Side-chain substitutions in a nanobody directed at a Streptomyces RelE/ParE family toxin

The target was a RelE/ParE family toxin from a type II toxin-antitoxin system of Streptomyces, modelled with the sequence: MTATAPGYTHVFSVEARAEYQGLSPQDRALVDMAVGLLEKDPYPDKGTAPEGPDARRAFINGDLSLRYGVHRHHLVIAEINGRADRDFLFGSDR

The starting binder was a nanobody with the sequence: QVQLVETGGGLVQPGGSLRLSCTASGFTGSPGYMTWYRQAPGKQRELVAVINPSGTATNYTDSVRGRFTISRDNTKNMVYLQMNSLKPEDTAVYYCNVNGGGSWGQGTQVTVSS

Structure prediction before any mutation:
Amino acid sequence: MTATAPGYTHVFSVEARAEYQGLSPQDRALVDMAVGLLEKDPYPDKGTAPEGPDARRAFINGDLSLRYGVHRHHLVIAEINGRADRDFLFGSDR
Amino acid sequence: QVQLVETGGGLVQPGGSLRLSCTASGFTGSPGYMTWYRQAPGKQRELVAVINPSGTATNYTDSVRGRFTISRDNTKNMVYLQMNSLKPEDTAVYYCNVNGGGSWGQGTQVTVSS
């Protein structure tokens, strides 16, 4: 019998919260659903990739990706981007 | 290049059920996150359900929660949407989408009418 790992609780960075509030209602709904899935499984086999030593990027659909990290029991959402685009990988020169 | 084919739509009475299928191809291995959307005439495409790569976690928009079930079979690269207790408001063209999919399939029409 394989034990199920405990769930995570998410928090948004200041930057991610601002981006979230600027999304359309439908994109906010997709972010909410995707974050919920990451809380259940932050390290899936596919659909996410490392982005430096402390972060990962989840590619949710062709227009949406999330940069996040896991710290203790928290899923920290650091960036929300409206494109699944590798140009938004770690160190974006915004 | 990723290709998406939706099937399983049809005409059904309120309260009925349908099972939609989505075949995703053009990946090495299984697709990652998979999503169902729908678009009713004159409306914007809206999110319905999302499933994670392993199929162990799912999420739904509130209007379908408890009635629709998303699932996947990674050995066949297929994703399903079981739709129960259908309502006229569910009438739409249904589309699947995947990470890395730059385009949409033709979709499959679901019509719920008495």

The site on the target comprised a hydrophobic helical face (Ala29, Leu30, Met33, Ala34, Leu37) followed by Lys40, a loop carrying Pro44, Lys46 and Gly47, and a strand carrying Phe59, Ile60 and Asn61. Both chains were numbered sequentially, without an antibody scheme. All structures and outcomes were computational predictions, and none was measured. Each mutant was made from, and compared with, the best design so far, termed the template.

The first substitution, V50L, lengthened a CDR2 valine that lay against target Met33 and Leu37. It was predicted to strengthen binding, and the mutant became the template. Leu50 kept both contacts and also reached target Ala34 and Ile60, probably filling the hydrophobic space between helix and strand more completely.

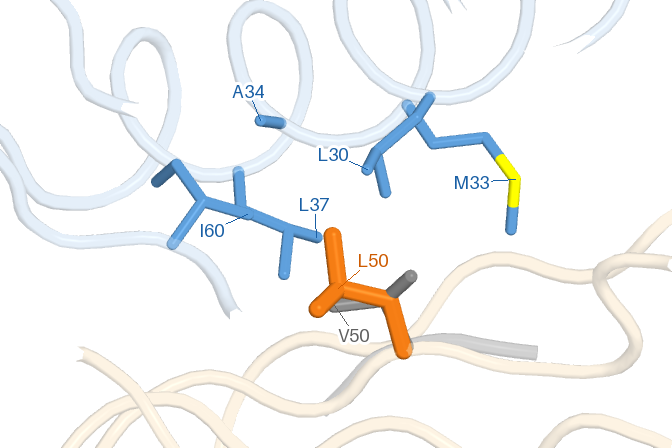
V50L, with the old side chain in gray, the new one in orange, and target Leu30, Met33, Ala34, Leu37 and Ile60 in blue. Dashes in these pictures mark polar contacts in a single prediction; the text follows the consensus of the predictions, so the two can differ.

Y33V removed the CDR1 ring that rested on target Leu37, Gly47 and Ile60. The predicted effect was strongly negative. The mutant could not be placed reliably on the target, perhaps because valine was too short to span helix, loop and strand.

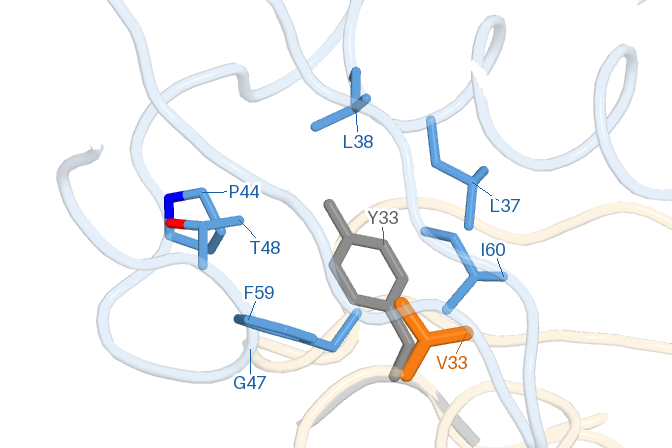
Y33V overlaid on the template's pose, near target Leu37, Gly47 and Ile60.

T35I replaced a CDR1 threonine that had no persistent target contact. Predicted binding was essentially unchanged, and the template was kept. Ile35 reached target Leu30, but this extra hydrophobic contact apparently added little.

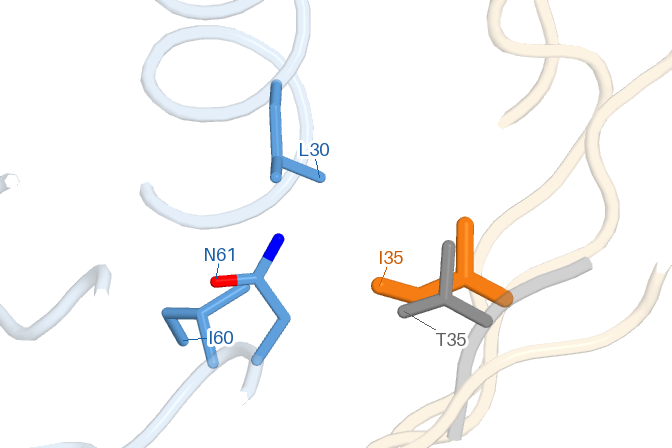
T35I beside target Leu30, Ile60 and Asn61.

The next mutant combined L50V, N99E and G100S. Leu50 had contacted target Met33, Ala34, Leu37 and Ile60, while in CDR3 Asn99 lay on target Phe59 and Gly100 grazed target Gly62. The mutant was expected to be a much weaker binder and had no dependable pose. Returning to valine presumably explained part of the loss, but the roles of the CDR3 changes could not be separated.

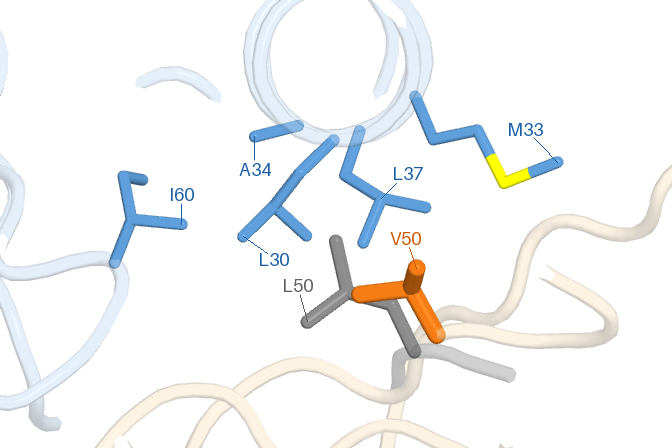
L50V among target Met33, Ala34, Leu37 and Ile60.

L50F put an aromatic ring where leucine met target Met33, Ala34, Leu37 and Ile60. It was predicted to destabilize the complex severely. No reliable arrangement emerged, suggesting that the space could not accommodate a broad, rigid side chain.

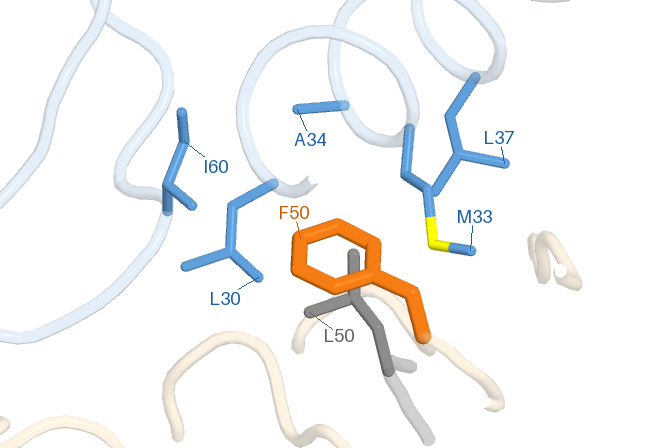
L50F among target Met33, Ala34, Leu37 and Ile60.

T35V exchanged the hydroxyl of binder Thr35, which lacked a steady target partner, for a methyl group. The predicted effect was neutral. Like isoleucine, valine touched target Leu30 without evident benefit.

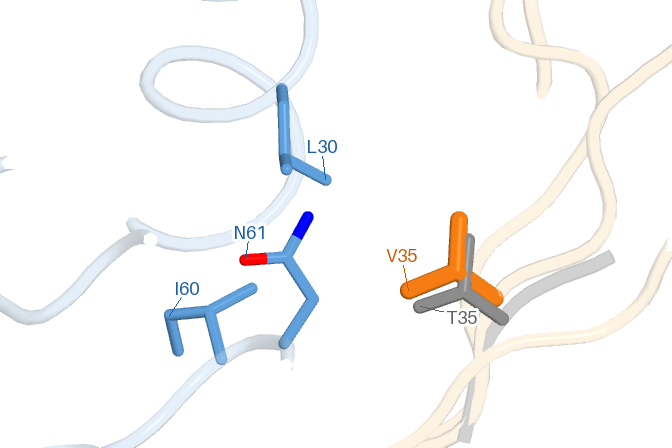
T35V beside target Leu30, Ile60 and Asn61.

G100L added a side chain to the glycine that brushed target Gly62. The mutant was expected to bind about as well as the template. Leu100 found no lasting contact, which may explain the tolerance, although binder Asn99 gained a hydrogen bond to the backbone of target Phe59 and a contact with target Asn61.

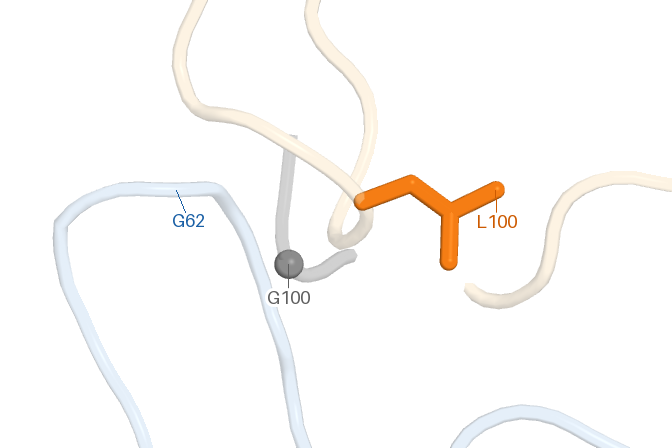
G100L near target Gly62.

T35F, I51V and N59F were made together. Thr35 had no regular partner, Ile51 skimmed target Leu37, and binder Asn59 leaned on target Met33. The set was predicted to weaken binding greatly and left the pose uncertain. The new rings may have crowded the interface, though no substitution could be blamed individually.

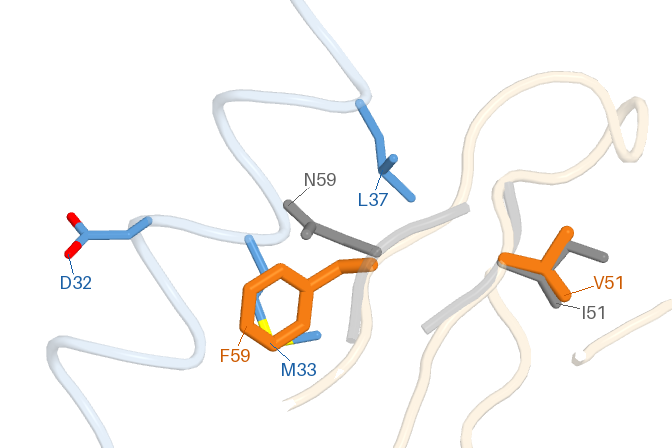
N59F and I51V overlaid on the template's pose, near target Asp32, Met33 and Leu37.

Y33F took only the hydroxyl from the tyrosine lying on target Leu37, Gly47 and Ile60. Predicted binding held steady, and tyrosine was retained. Phe33 preserved these contacts and also met target Pro44, implying that the ring mattered more than the hydroxyl.

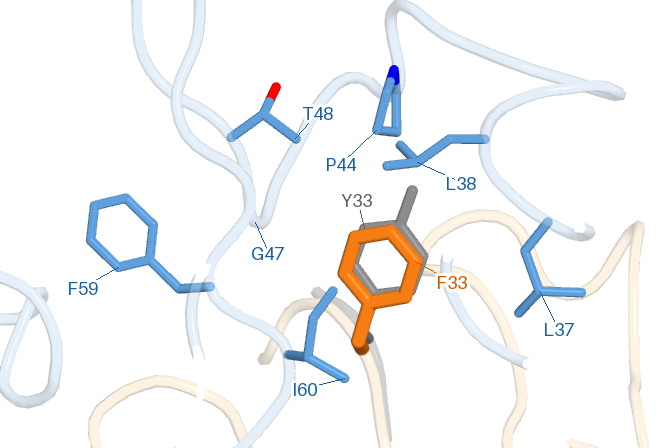
Y33F with target Leu37, Pro44, Gly47 and Ile60.

Another mutant carried T35S, I51F and N99M, altering the unengaged Thr35, Ile51 at the edge of target Leu37, and Asn99 on target Phe59. Little change in stability was predicted, although the pose shifted. Ser35 and Phe51 remained peripheral, and Met99 only grazed target Asn61. Binder Ser54 gained hydrogen bonds to target Asp45 and binder Tyr33 reached target Phe59, while binder Pro53 left target Pro44. The gains and losses may have cancelled, and the template stood.

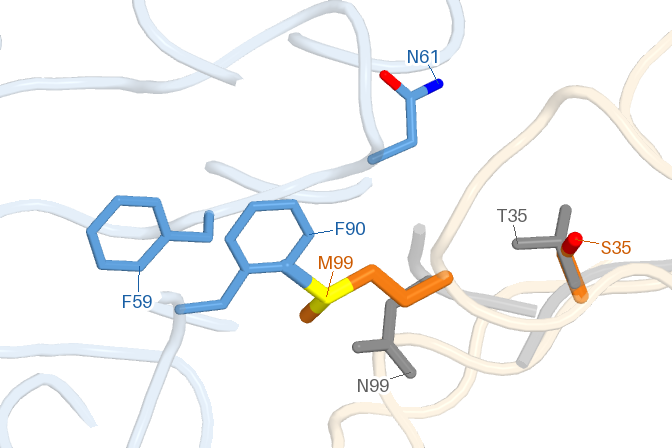
N99M and T35S near target Phe59, Asn61 and Phe90, with the template overlaid on the mutant's pose.

Y33K, L50H and N59M together changed residues that covered target Met33, Ala34, Leu37, Gly47 and Ile60. The predicted effect was large and negative, with no trustworthy pose. Placing lysine and histidine against this mostly nonpolar surface was a plausible cause, but neither was tested alone.

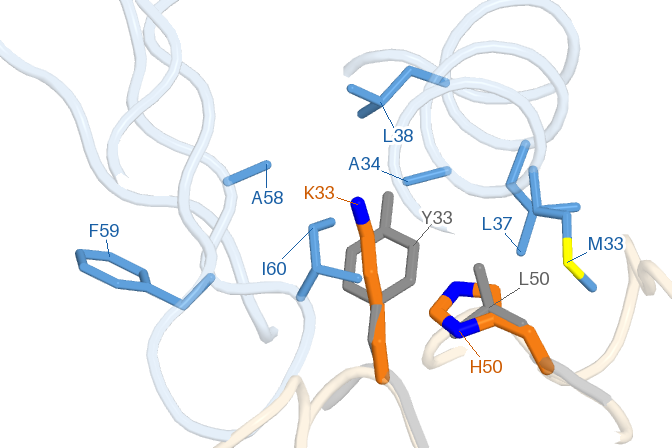
Y33K and L50H overlaid on the template's pose, near target Met33, Ala34, Leu37 and Ile60.

N99Y replaced the asparagine lying on target Phe59. It was predicted to strengthen binding markedly and joined Leu50 in the template. Tyr99 lay against both Phe59 and Asn61 of the target, and binder Thr35 now formed a hydrogen bond to that Asn61. The broad ring probably covered the strand better than a small amide or a flexible methionine could.

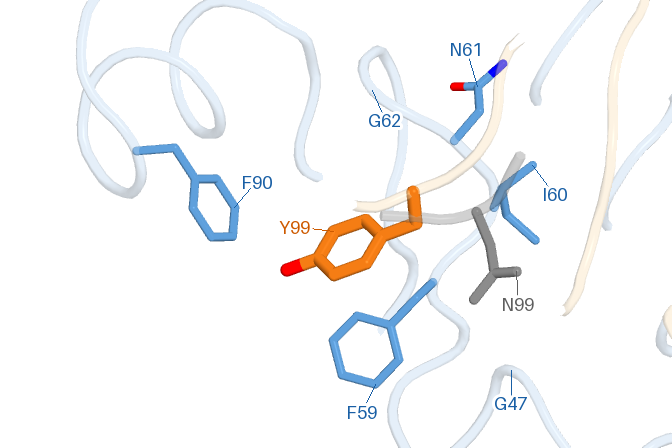
N99Y with target Phe59, Ile60, Asn61 and Phe90.

A57S added a hydroxyl to the CDR2 alanine that sat against target Lys40. No appreciable effect was predicted, so alanine stayed. Ser57 made only glancing contact with target Leu37 and Lys40, consistent with a tolerant position at the rim.

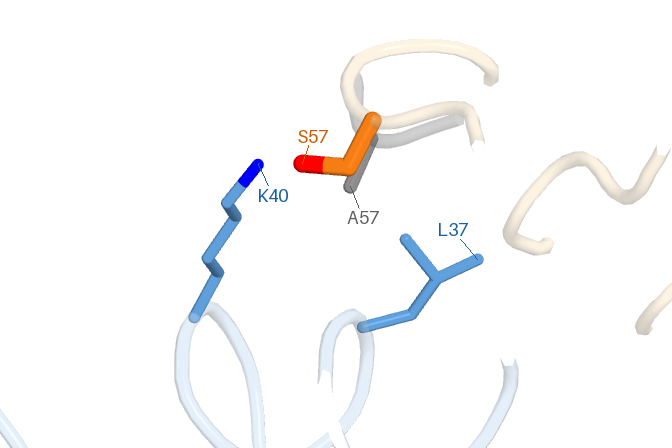
A57S beside target Leu37 and Lys40.

Y33A, L50I and G102Q were then combined. Tyr33 and Leu50 shared target Leu37 and Ile60, whereas Gly102 made no sustained contact. A far weaker binder was expected, and its position could not be established. Loss of the ring was a likely contributor, given Y33V, but the effects of the other substitutions remained unknown.

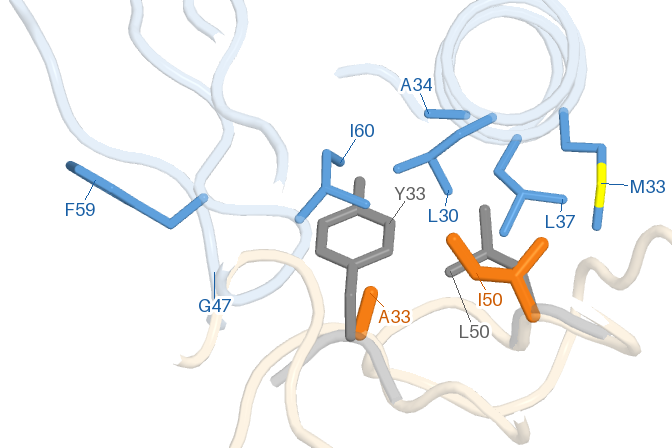
Y33A and L50I overlaid on the template's pose, near target Met33, Leu37, Gly47 and Ile60.

P31L replaced a CDR1 proline in light contact with target Lys46. Predicted stability remained much the same, and the substitution was not kept. Leu31 was equally marginal. Binder Ser30 came against target Lys46 and binder Asn97 hydrogen-bonded to the backbone of target Gly62, apparently to little effect.

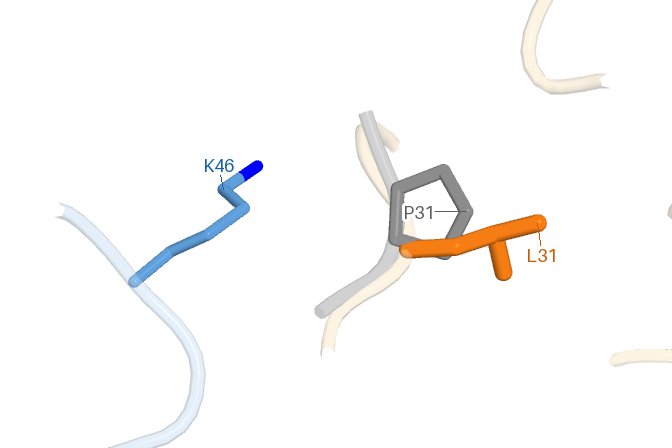
P31L beside target Lys46.

L50W introduced the largest side chain at the leucine's position against target Met33, Ala34, Leu37 and Ile60. It was predicted to weaken binding sharply. As with phenylalanine, no credible pose was found, again pointing to limited room.

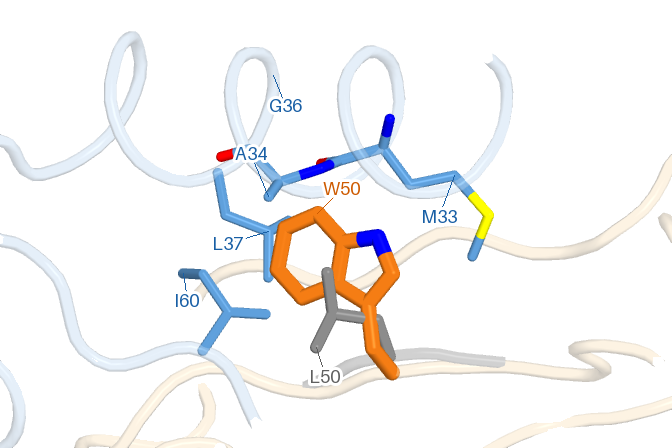
L50W overlaid on the template's pose, near target Met33, Ala34, Gly36, Leu37 and Ile60.

G29W, A57D and N59S were introduced together. Binder Gly29 had no steady partner, Ala57 touched target Lys40, and Asn59 lay on target Met33 and hydrogen-bonded to its backbone. The predicted effect was positive, and all three entered the template. Trp29 made no stable contact, Asp57 stayed against target Lys40, and Ser59 kept the packing without the hydrogen bond. Binder Asn97 gained hydrogen bonds to target Asp63 and the backbone of target Gly62, while binder Arg72 approached the similarly charged target Lys46. Attraction between aspartate and lysine may have helped, but no substitution was isolated.

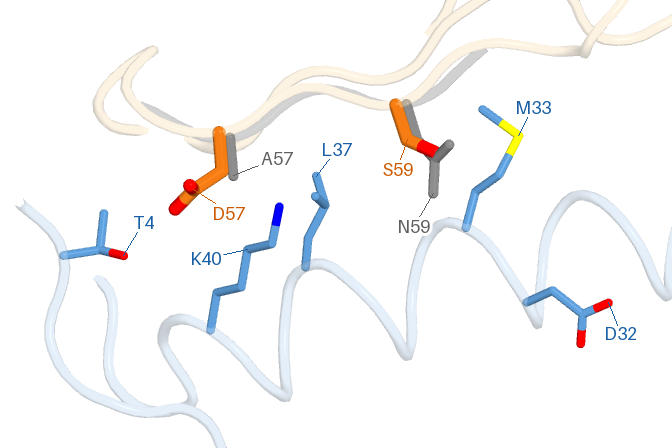
N59S and A57D with target Asp32, Met33, Leu37 and Lys40.

Y33V, L50G and N97D altered all three CDRs. Tyr33 had touched target Leu37, Gly47 and Ile60, Leu50 the target helix, and Asn97 target Asn61, Gly62 and Asp63. The combination was predicted to destabilize the complex greatly, and gave no reliable pose. Y33V had done as much alone, so any further cost of the other two could not be judged.

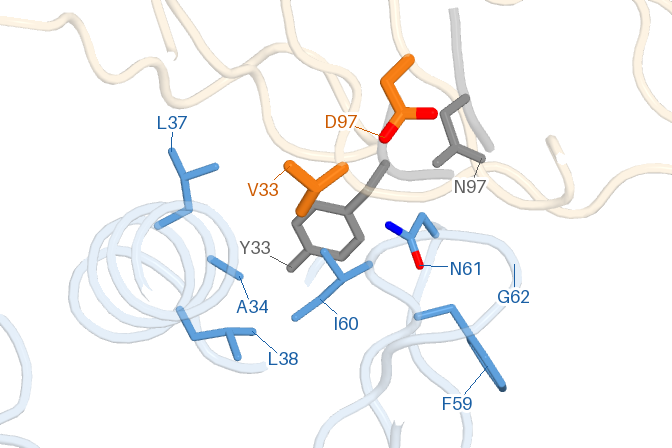
Y33V and N97D with target Leu37, Ile60, Asn61 and Gly62.

Y33M put a flexible hydrophobic chain in place of the ring on target Leu37, Gly47 and Ile60. This mutant was expected to be a much weaker binder. The methionine contacted target Ala34, Leu37, Leu38 and Ile60 and formed a backbone hydrogen bond with target Phe59, but no longer met target Gly47. Binder Ser30 exchanged its hydrogen bond to target Lys46 for simple packing, and binder Leu47 lost its contacts with target Gln26 and Ala29. The ring may therefore have helped to seat the whole nanobody.

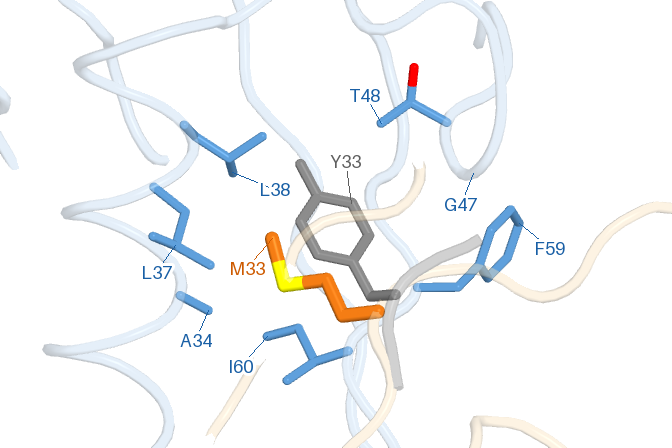
Y33M with target Ala34, Leu37, Leu38, Phe59 and Ile60.

The best design carried G29W, V50L, A57D, N59S and N99Y, and was predicted to bind far more strongly than the starting nanobody, with a confidently modelled interface. Its sequence was: QVQLVETGGGLVQPGGSLRLSCTASGFTWSPGYMTWYRQAPGKQRELVALINPSGTDTSYTDSVRGRFTISRDNTKNMVYLQMNSLKPEDTAVYYCNVYGGGSWGQGTQVTVSS

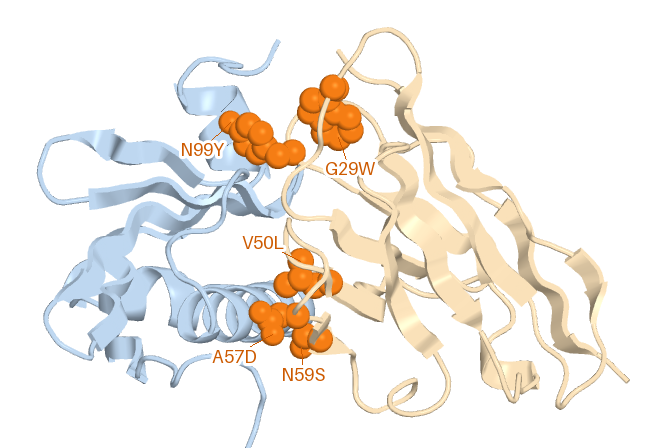
The final complex, with the target in pale blue, the binder in pale orange and the substituted side chains as orange spheres.

Overall, the predictions favored a closely fitted hydrophobic core. Binder position 33 called for an aromatic ring, tyrosine or phenylalanine, across target Leu37, Gly47 and Ile60. Position 50 was best served by leucine against target Met33, Ala34 and Leu37, and position 99 by tyrosine over target Phe59 and Asn61. Around this core, the preferred design used binder Thr35, Tyr37 and Asn97 for hydrogen bonds to the target stretch from Asn61 to Asp63, while Trp29, Asp57 and Ser59 were supported only as a group. More hydrophobic side chains introduced singly at binder positions 31, 35 and 100 brought no predicted gain. The clearest changes to avoid were loss of the ring at position 33, even to another hydrophobic residue, and a bulky aromatic side chain at position 50.